The surface at stake here is a shallow, mostly stranded face of an MmcQ/YjbR family DNA-binding protein from Actinomycetes. It offers a greasy patch rich in phenylalanine, rimmed by positively charged side chains. The binder is a nanobody, a single antibody domain that touches its target mainly through three loops, CDR1 to CDR3. Both chains are numbered sequentially from their first residue.

Target sequence: MASPDDVRTVALGLPEVDEKPHFGMPAFRVADKGFASVTKDHRRLFLHLDVADIEAELVHGDCQRLTRGATLIGLDADLMALDAERLQRLLLAAWRHRAPKKVLGRYES

Starting nanobody: EVQLQASGGGFVQPGGSLRLSCAASGYLSSYKLMGWFRQAPGKEREFVSAIDISGGSDTYYADSVKGRFTISRDNSKNTVYLQMNSLRAEDTATYYCAPSKYLHFADDPEFYDYWGQGTQVTVSS

Folding the sequences together gives this model.
């Protein structure tokens, strides 16, 4: 199971990431674009992901959708359900989704 | 289903004040957040401030406006205000208000729905 400290460690290990909390919730940005946040009760991880990654993850049946109207924009995951590998994969996917192409080019070249 | 009306913009000298209003019609019951954004010509829409409308009254501000702007709401939670003091030329923009279903990503415009008409704020001597 993952903790807020695990989220912080993995997220801050990615290129151009900083932490800027809002409403008392840990929140992480790549080049000022938010990609991950933890709820105040430290139980849920909110991720800004592309639709393909959202749909792939929903197959597991243990995540909730984040939406704007009918548009899928992210996932709500239970930190207690995430092991280290799954946490790392999801945070990387969220970071990749939000990172500017310039940052992605340096990381994935 | 939800309609938002931003108003209260105008022309003001540097150091002056304005108070913007965002009045919502329709049901906001599924929304947790009301936010103010602004957009100057040729720039991206920029976060200004947000307020929790779901139960608490917590507020959040962009660093560029902290100490100068105050967000608040009326008792009905249908109207949100932005008190703008110590205005600078850099505050010149069209100001928009919008709601979000989530407190998370409060400064990310991609999580906000139902963008209404903006109100123009012009700060010039």
């Amino acid at each position: 199971m993952a903790s807020p400290d695990d989220v912080r460690t993995v997220a801050l290990g990615l290129p151009e990431v900083d932490e800027k909390p809002h409403f008392g919730m840990p929140a992480f940005r790549v080049a000022d674009k938010g990609f991950a946040s933890v709820t105040k009760d430290h139980r849920r991880l909110f991720l800004h992901l592309d639709v393909a990654d959202i749909e792939a993850e929903l197959v597991h049946g243990d995540c909730q959708r984040l939406t704007r109207g009918a548009t899928l924009i992210g996932l709500d995951a239970d930190l207690m359900a995430l092991d280290a590998e799954r946490l790392q994969r999801l945070l990387l996917a969220a970071w990749r989704h939000r990172a500017p192409k310039k940052v992605l080019g340096r990381y994935e070249s | 289903e939800v309609q938002l009306q931003a108003s209260g913009g105008g022309f003001v000298q540097p150091g002056g004040s304005l108070r913007l209003s965002c009045a919502a019609s329709g049901y906001l019951s599924s929304y947790k957040l009301m936010g103010w954004f602004r957009q100057a010509p040729g720039k991206e829409r920029e976060f200004v401030s947000a307020i929790d409308i779901s139960g608490g009254s917590d507020t959040y501000y962009a660093d560029s406006v902290k100490g100068r702007f105050t967000i608040s709401r009326d008792n009905s939670k249908n109207t949100v205000y932005l008190q703008m003091n110590s205005l600078r030329a850099e505050d010149t923009a069209t100001y928009y208000c919008a709601p979000s279903k989530y407190l998370h990503f409060a400064d990310d415009p991609e999580f906000y729905d139902y963008w209404g008409q903006g109100t123009q704020v012009t700060v010039s001597s």

Every structure and every verdict below comes out of a computer model; nothing was measured at the bench.

In the starting design, CDR3 does most of the work. Binder Phe105 sits in the middle, against target Gly34, Phe35, Ala36, Phe46 and Leu47. Binder acids at 107, 108 and 110 pair with target Arg29 and Arg98. At the edge, binder Leu33, Asp58 and Tyr60 gather around target Phe23. This design is the first incumbent, the one each mutant must beat.

What happens if three CDR3 residues change together, L103I + D107T + Y112R? Leu103 lies only lightly against target His22, Phe23 and Met25, Asp107 holds a salt bridge to target Arg29, and Tyr112 grazes target Arg68. The triple mutant is predicted to bind far worse, so the incumbent stays. Ile103 packs on Met25, but Thr107 makes no steady contact and Arg112 still only grazes Arg68. Setting one positive charge beside another may contribute, though the three substitutions cannot be separated.

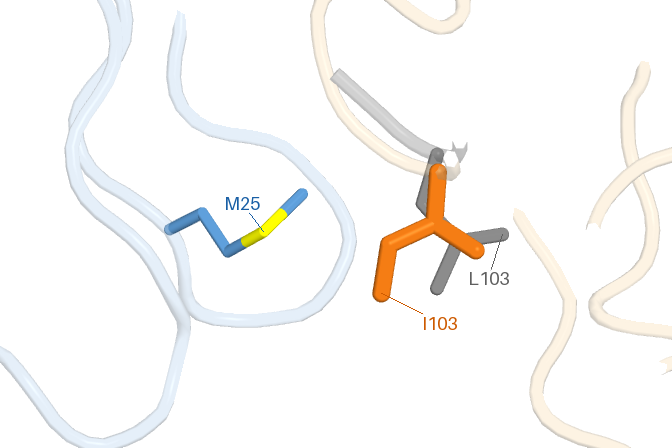
L103I beside target Met25, with the old side chain in gray, the new one in orange and the target in blue. The close-ups each come from a single predicted structure, whose polar contacts are dashed; the discussion ignores those that don't recur across predictions.

Can the central aromatic grow? F105W replaces the phenylalanine in the middle of the patch, whose backbone also hydrogen-bonds to target His22. This mutant is predicted to bind worse, and the incumbent remains. Trp105 keeps the backbone bond and most of the packing, and adds Ser37 and His48, but it loses Phe46 and Leu47. The larger ring probably fits this spot less well.

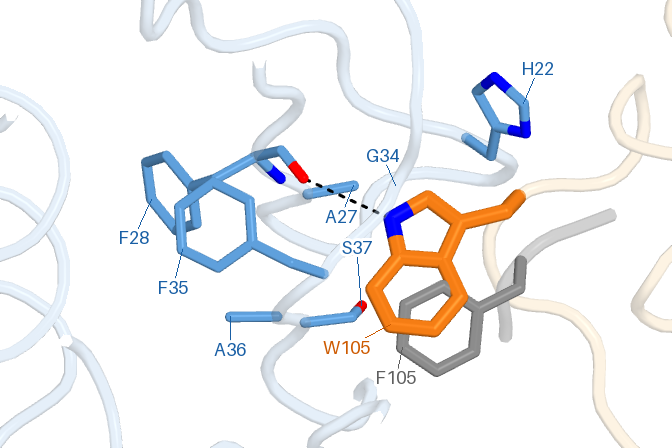
F105W among target residues His22, Gly34, Phe35, Ala36 and Ser37.

Now consider H104N + D107F. His104 packs on target Met25, Ser37, Thr39 and Phe46; Asp107 has its salt bridge with Arg29. Is it wise to give up that charge pair? The double mutant is predicted to bind better and becomes the incumbent. Asn104 keeps most of the packing and adds hydrogen bonds to Ser37 and to the backbone of Val38, while Phe107 packs on His22, Ala27, Arg29 and Gly34. New polar bonds at one site and a broad aromatic contact at the other plausibly outweigh the lost salt bridge, but the pair came together and the credit stays shared.

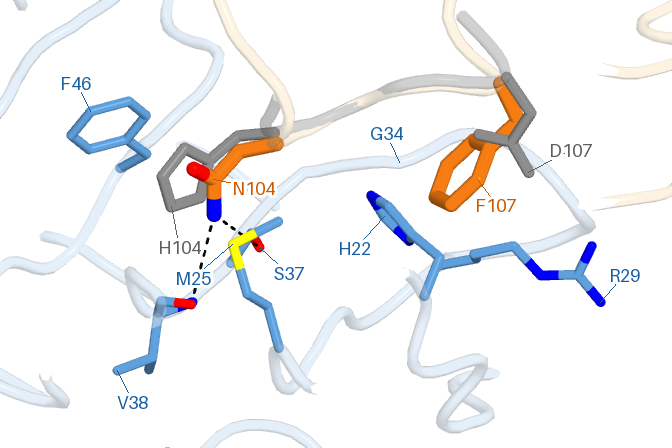
H104N and D107F with target residues His22, Met25, Arg29, Gly34, Ser37, Val38 and Phe46.

Does one extra carbon matter? D108E lengthens an acid that hydrogen-bonds to target His48 and forms a salt bridge with target Arg98. Alone, this substitution is predicted to bind better, and it is carried forward. Glu108 keeps Arg98, gives up His48, and gains packing on Gly34 and a hydrogen bond to its backbone. The likely reason is reach: the same charge on a longer side chain can serve both places.

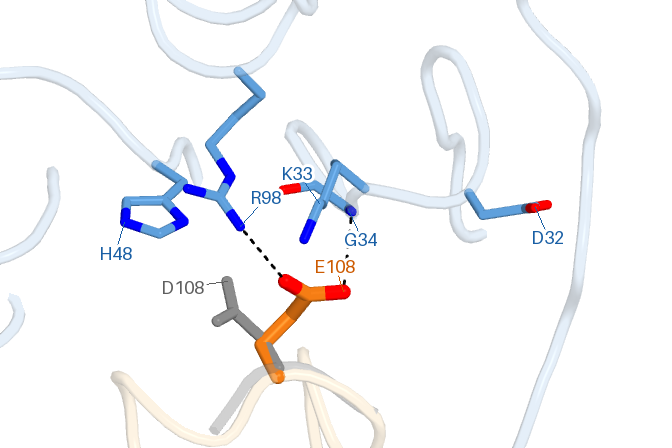
D108E near target residues Asp32, Lys33, Gly34, His48 and Arg98.

Next, D113S. In the incumbent, Asp113 packs on target Arg68 and its side chain hydrogen-bonds to the backbone of Gly69. Would a small, neutral hydroxyl do instead? The mutant is predicted to bind far worse, and the incumbent holds. The model cannot place Ser113 reliably, so there are no new contacts to read. Losing a negative charge next to an arginine is a reasonable suspect.

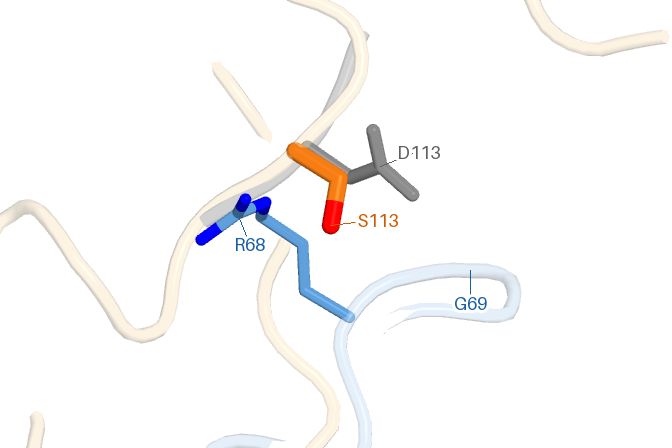
D113S laid onto the earlier design's pose, with target residues Arg68 and Gly69.

Suppose the center gains a hydroxyl while two neighbors shrink: F105Y + Y112T + D113G. Phe105 is packed as before, now touching His48 too; Tyr112 grazes Arg68; Asp113 holds Arg68 and Gly69. Predicted to bind far worse, this mutant is set aside. The whole binder shifts. Tyr105 loses its backbone bond to His22 and ends up against Phe46, His48, Leu66 and Ile73, while Thr112 and Gly113 merely brush Arg68. A polar group in a greasy site may be part of the trouble, but three substitutions share the blame.

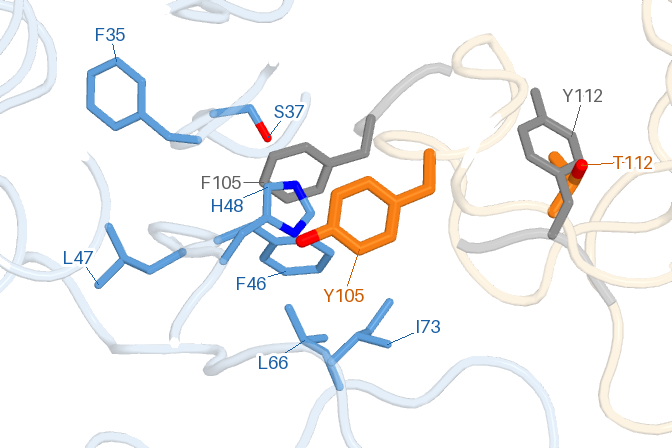
F105Y and Y112T near target residues Phe35, Ser37, Phe46, Leu47, His48, Leu66 and Ile73.

What about T59N + Y102S? Thr59, in CDR2, hardly reaches target Phe23. Tyr102 packs on target Phe46 and Leu66, and its side chain bonds to the backbone of Thr67. The pair is predicted to bind far worse, leaving the incumbent in place. Neither new residue gets a dependable position. Serine is too small to replace a tyrosine's packing, which may explain much of the drop, though T59N is not tested apart.

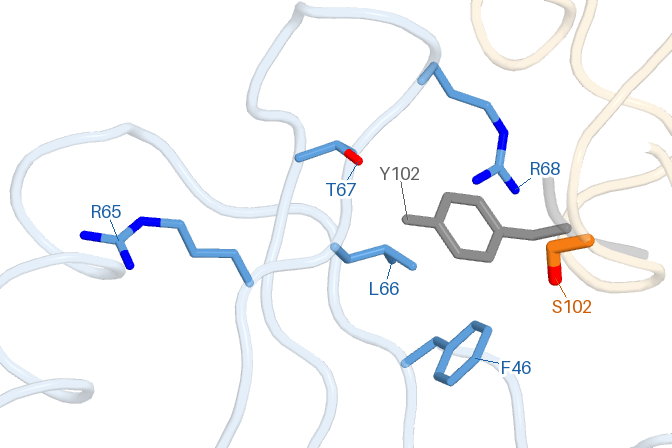
Y102S near target residues Phe46, Arg65, Leu66, Thr67 and Arg68.

F105L + D113E keeps a greasy residue in the center and an acid at the edge. Is that enough to stand in for Phe105's wide packing and Asp113's hold on Arg68 and Gly69? The prediction says no: the mutant is expected to bind far worse, and the incumbent survives. Neither side chain settles into a trustworthy pose. Leucine lacks phenylalanine's flat ring, and that may matter here, but the acid changed as well.

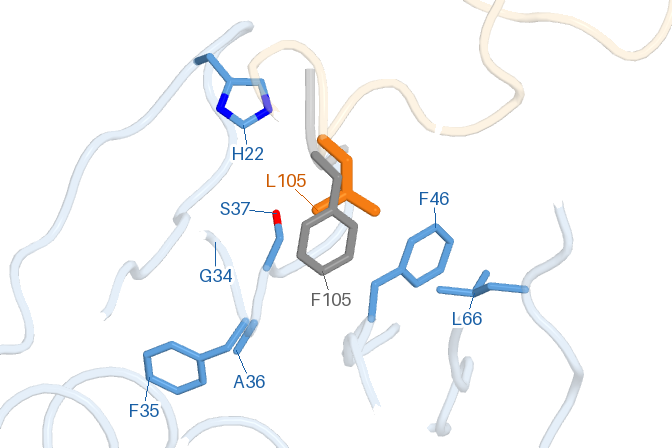
F105L laid onto the earlier design's pose, with target residues His22, Gly34, Phe35, Ala36, Ser37, Phe46 and Leu66.

And if the center is emptied altogether? D52V + F105G removes the ring of Phe105 and also alters Asp52, a CDR2 residue only lightly near target Phe23 and Lys40. This mutant is predicted to bind far worse and is dropped. Again the model offers no reliable placement for either residue. Glycine has no side chain to cover the patch, a likely cause even with D52V present.

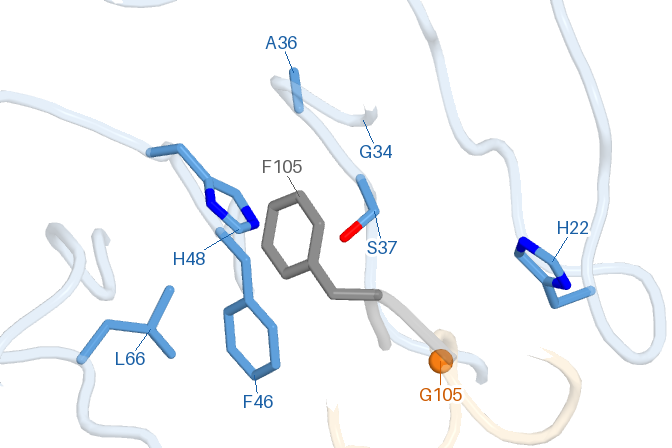
F105G near target residues His22, Gly34, Ala36, Ser37, Phe46, His48 and Leu66.

E110D shortens an acid. Glu110 packs on target His48, forms a salt bridge with Arg98 and bonds through its backbone to Arg68. Does the shorter side chain still reach? The mutant is predicted to bind about as well as the incumbent, which is kept. Asp110 makes all the same contacts. The charge seems to count for more than the length here.

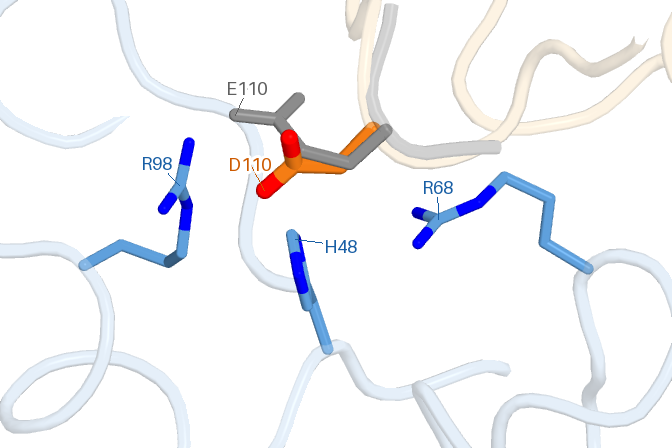
E110D beside target residues His48, Arg68 and Arg98.

Consider D52W + K101L. Asp52 still has only its faint contacts, whereas Lys101 hydrogen-bonds to target Thr67 and, through its side chain, to the backbone of Gly69. The mutant is predicted to bind far worse; the incumbent stands. Trp52 finds no steady partner, Leu101 scarcely meets Thr67, and the binder shifts, with Leu33 and Asp58 leaving Phe23. Leucine cannot form the lysine's hydrogen bonds, which probably hurts, though Trp52 could also be involved.

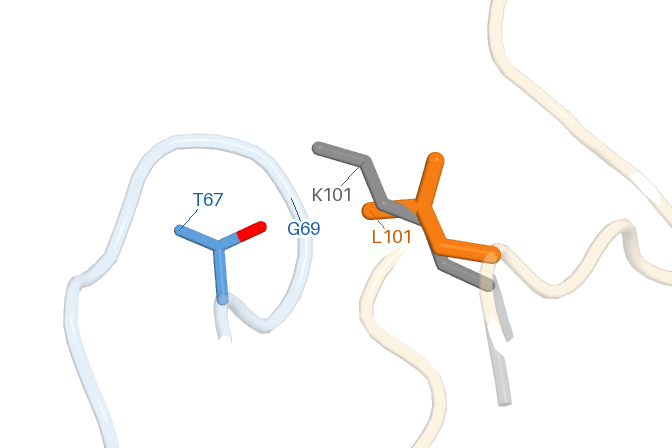
K101L with target residues Thr67 and Gly69.

How much can a residue matter when it touches nothing? S30N, in CDR1, gives an example, as Ser30 has no steady target contact. The mutant is predicted to bind about equally well, and the incumbent is retained. Asn30 touches nothing either, which fits the result.

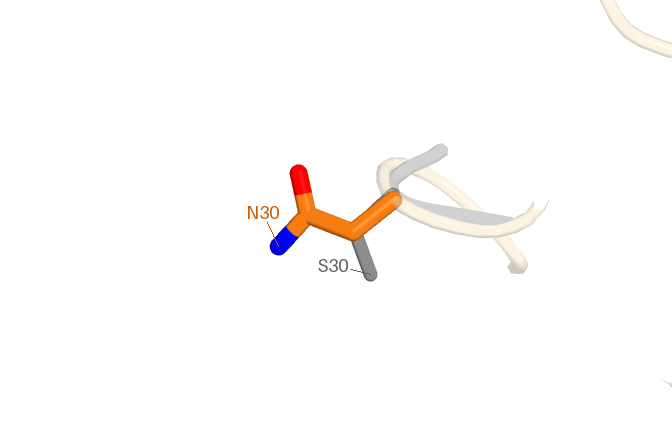
S30N, with no target residue close enough to be drawn.

Now L33A + P109A + E110D. Leu33 packs on target Phe23, Pro109 has no steady contact, and Glu110 has the contacts already described. Does trimming Leu33 cost the binder its grip on Phe23? The triple mutant is predicted to bind better and becomes the incumbent. Ala33 and Ala109 touch nothing steadily, and Asp110 repeats glutamate's contacts. Meanwhile binder Ala50 and Leu103 now pack on Phe23 and Tyr60 bonds to Arg29, although Ala106 loses His22. Perhaps the smaller residue at 33 makes room for this. E110D alone changed little, so the gain seems to need L33A, P109A or a combination.

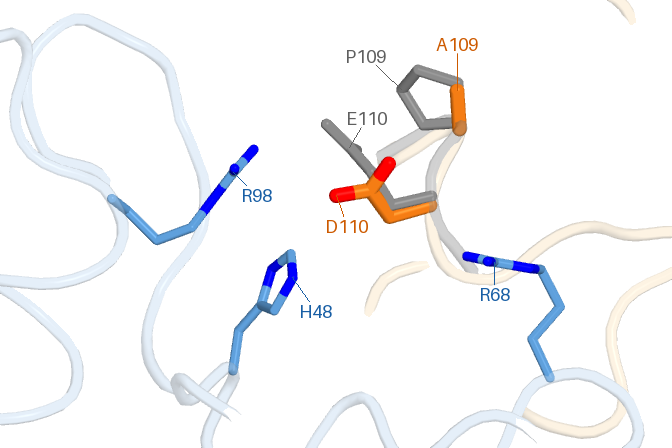
E110D and P109A with target residues His48, Arg68 and Arg98.

Tyr112 only grazes target Arg68. Is it therefore free to change, as in Y112L? This single substitution is predicted to bind far worse, and the incumbent remains. Leu112 grazes Arg68 just as before, so the local contacts do not explain the fall. The losses are elsewhere: Tyr60's bonds to Pro21 and Arg29, and Phe105's backbone bond to His22.

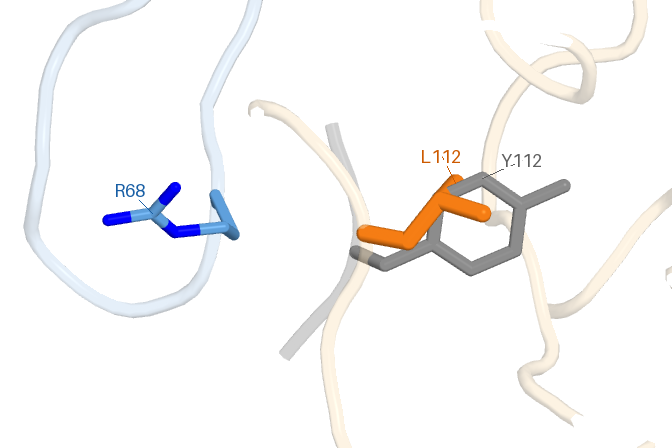
Y112L beside target Arg68.

N104V + F111L swaps a polar residue for a greasy one and an aromatic for a smaller side chain. Asn104 packs on Met25, Ser37, Thr39 and Phe46 and bonds to Ser37 and the Val38 backbone; Phe111 packs on His48, Leu66 and Ile73. The mutant is predicted to bind far worse, so nothing is carried forward. Val104 keeps much of the packing but neither hydrogen bond, and Leu111 only skims Arg68. Lost polar bonds and lost aromatic packing are both plausible causes.

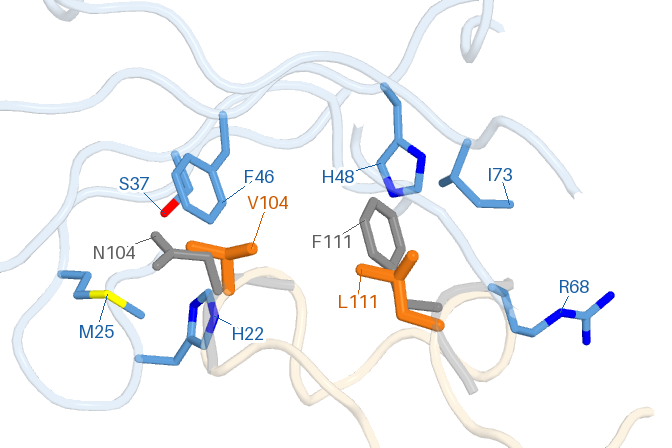
N104V and F111L near target residues His22, Met25, Ser37, Phe46, His48, Arg68 and Ile73.

Would proline serve better at 104? N104P + F111L starts from the same contacts. It too is predicted to bind far worse than the incumbent. Pro104 packs only on Thr39 and Phe46, without the hydrogen bonds, while Leu111 keeps His48 alone. Proline's side chain cannot hydrogen-bond, a likely handicap, but F111L again clouds the reading.

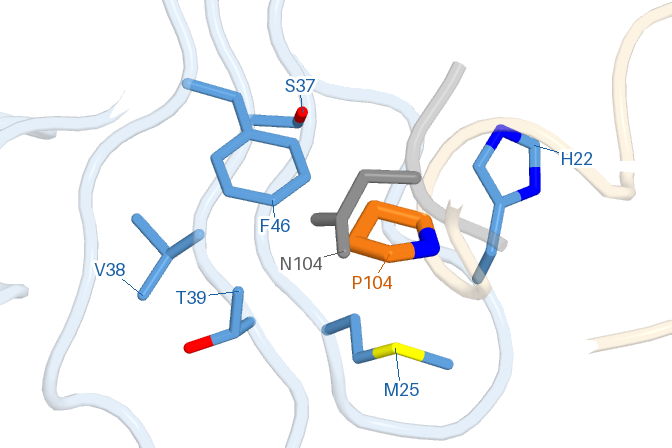
N104P near target residues His22, Met25, Ser37, Val38, Thr39 and Phe46.

The best design overall is therefore the incumbent that came from L33A + P109A + E110D, which also carries H104N, D107F and D108E. It is predicted to bind far better than the starting nanobody.

Final nanobody: EVQLQASGGGFVQPGGSLRLSCAASGYLSSYKAMGWFRQAPGKEREFVSAIDISGGSDTYYADSVKGRFTISRDNSKNTVYLQMNSLRAEDTATYYCAPSKYLNFAFEADFYDYWGQGTQVTVSS

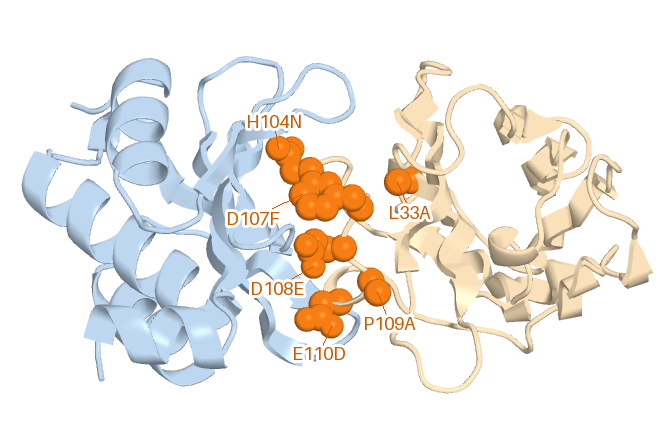
The whole final complex, with the target in pale blue, the binder in pale orange and the side chains that differ from the start as orange spheres.

What does this target want from a binder? The predictions favor a phenylalanine at 105 over the greasy patch: tryptophan alone does worse, and tyrosine, leucine and glycine all fail in combined mutants. They favor acids facing the basic rim, with glutamate better than aspartate at 108, either acid acceptable at 110, and aspartate at 113, where serine alone is costly. Asparagine at 104 and phenylalanine at 107 look good as a pair, one for polar bonds and the other for packing. Lys101, Tyr102 and Phe111 also seem worth keeping, for hydrogen bonds, for both packing and bonding, and for aromatic packing respectively, though each was changed only alongside another residue. Tyr112 is best left alone even though its contacts do not show why. Around target Phe23, a small residue at 33 appears welcome, with its share of the credit unsettled, while position 30 seems indifferent. What to avoid, on this evidence, is shrinking or adding polarity to the central aromatic, neutralizing the acid at 113, and judging a residue expendable because it touches little.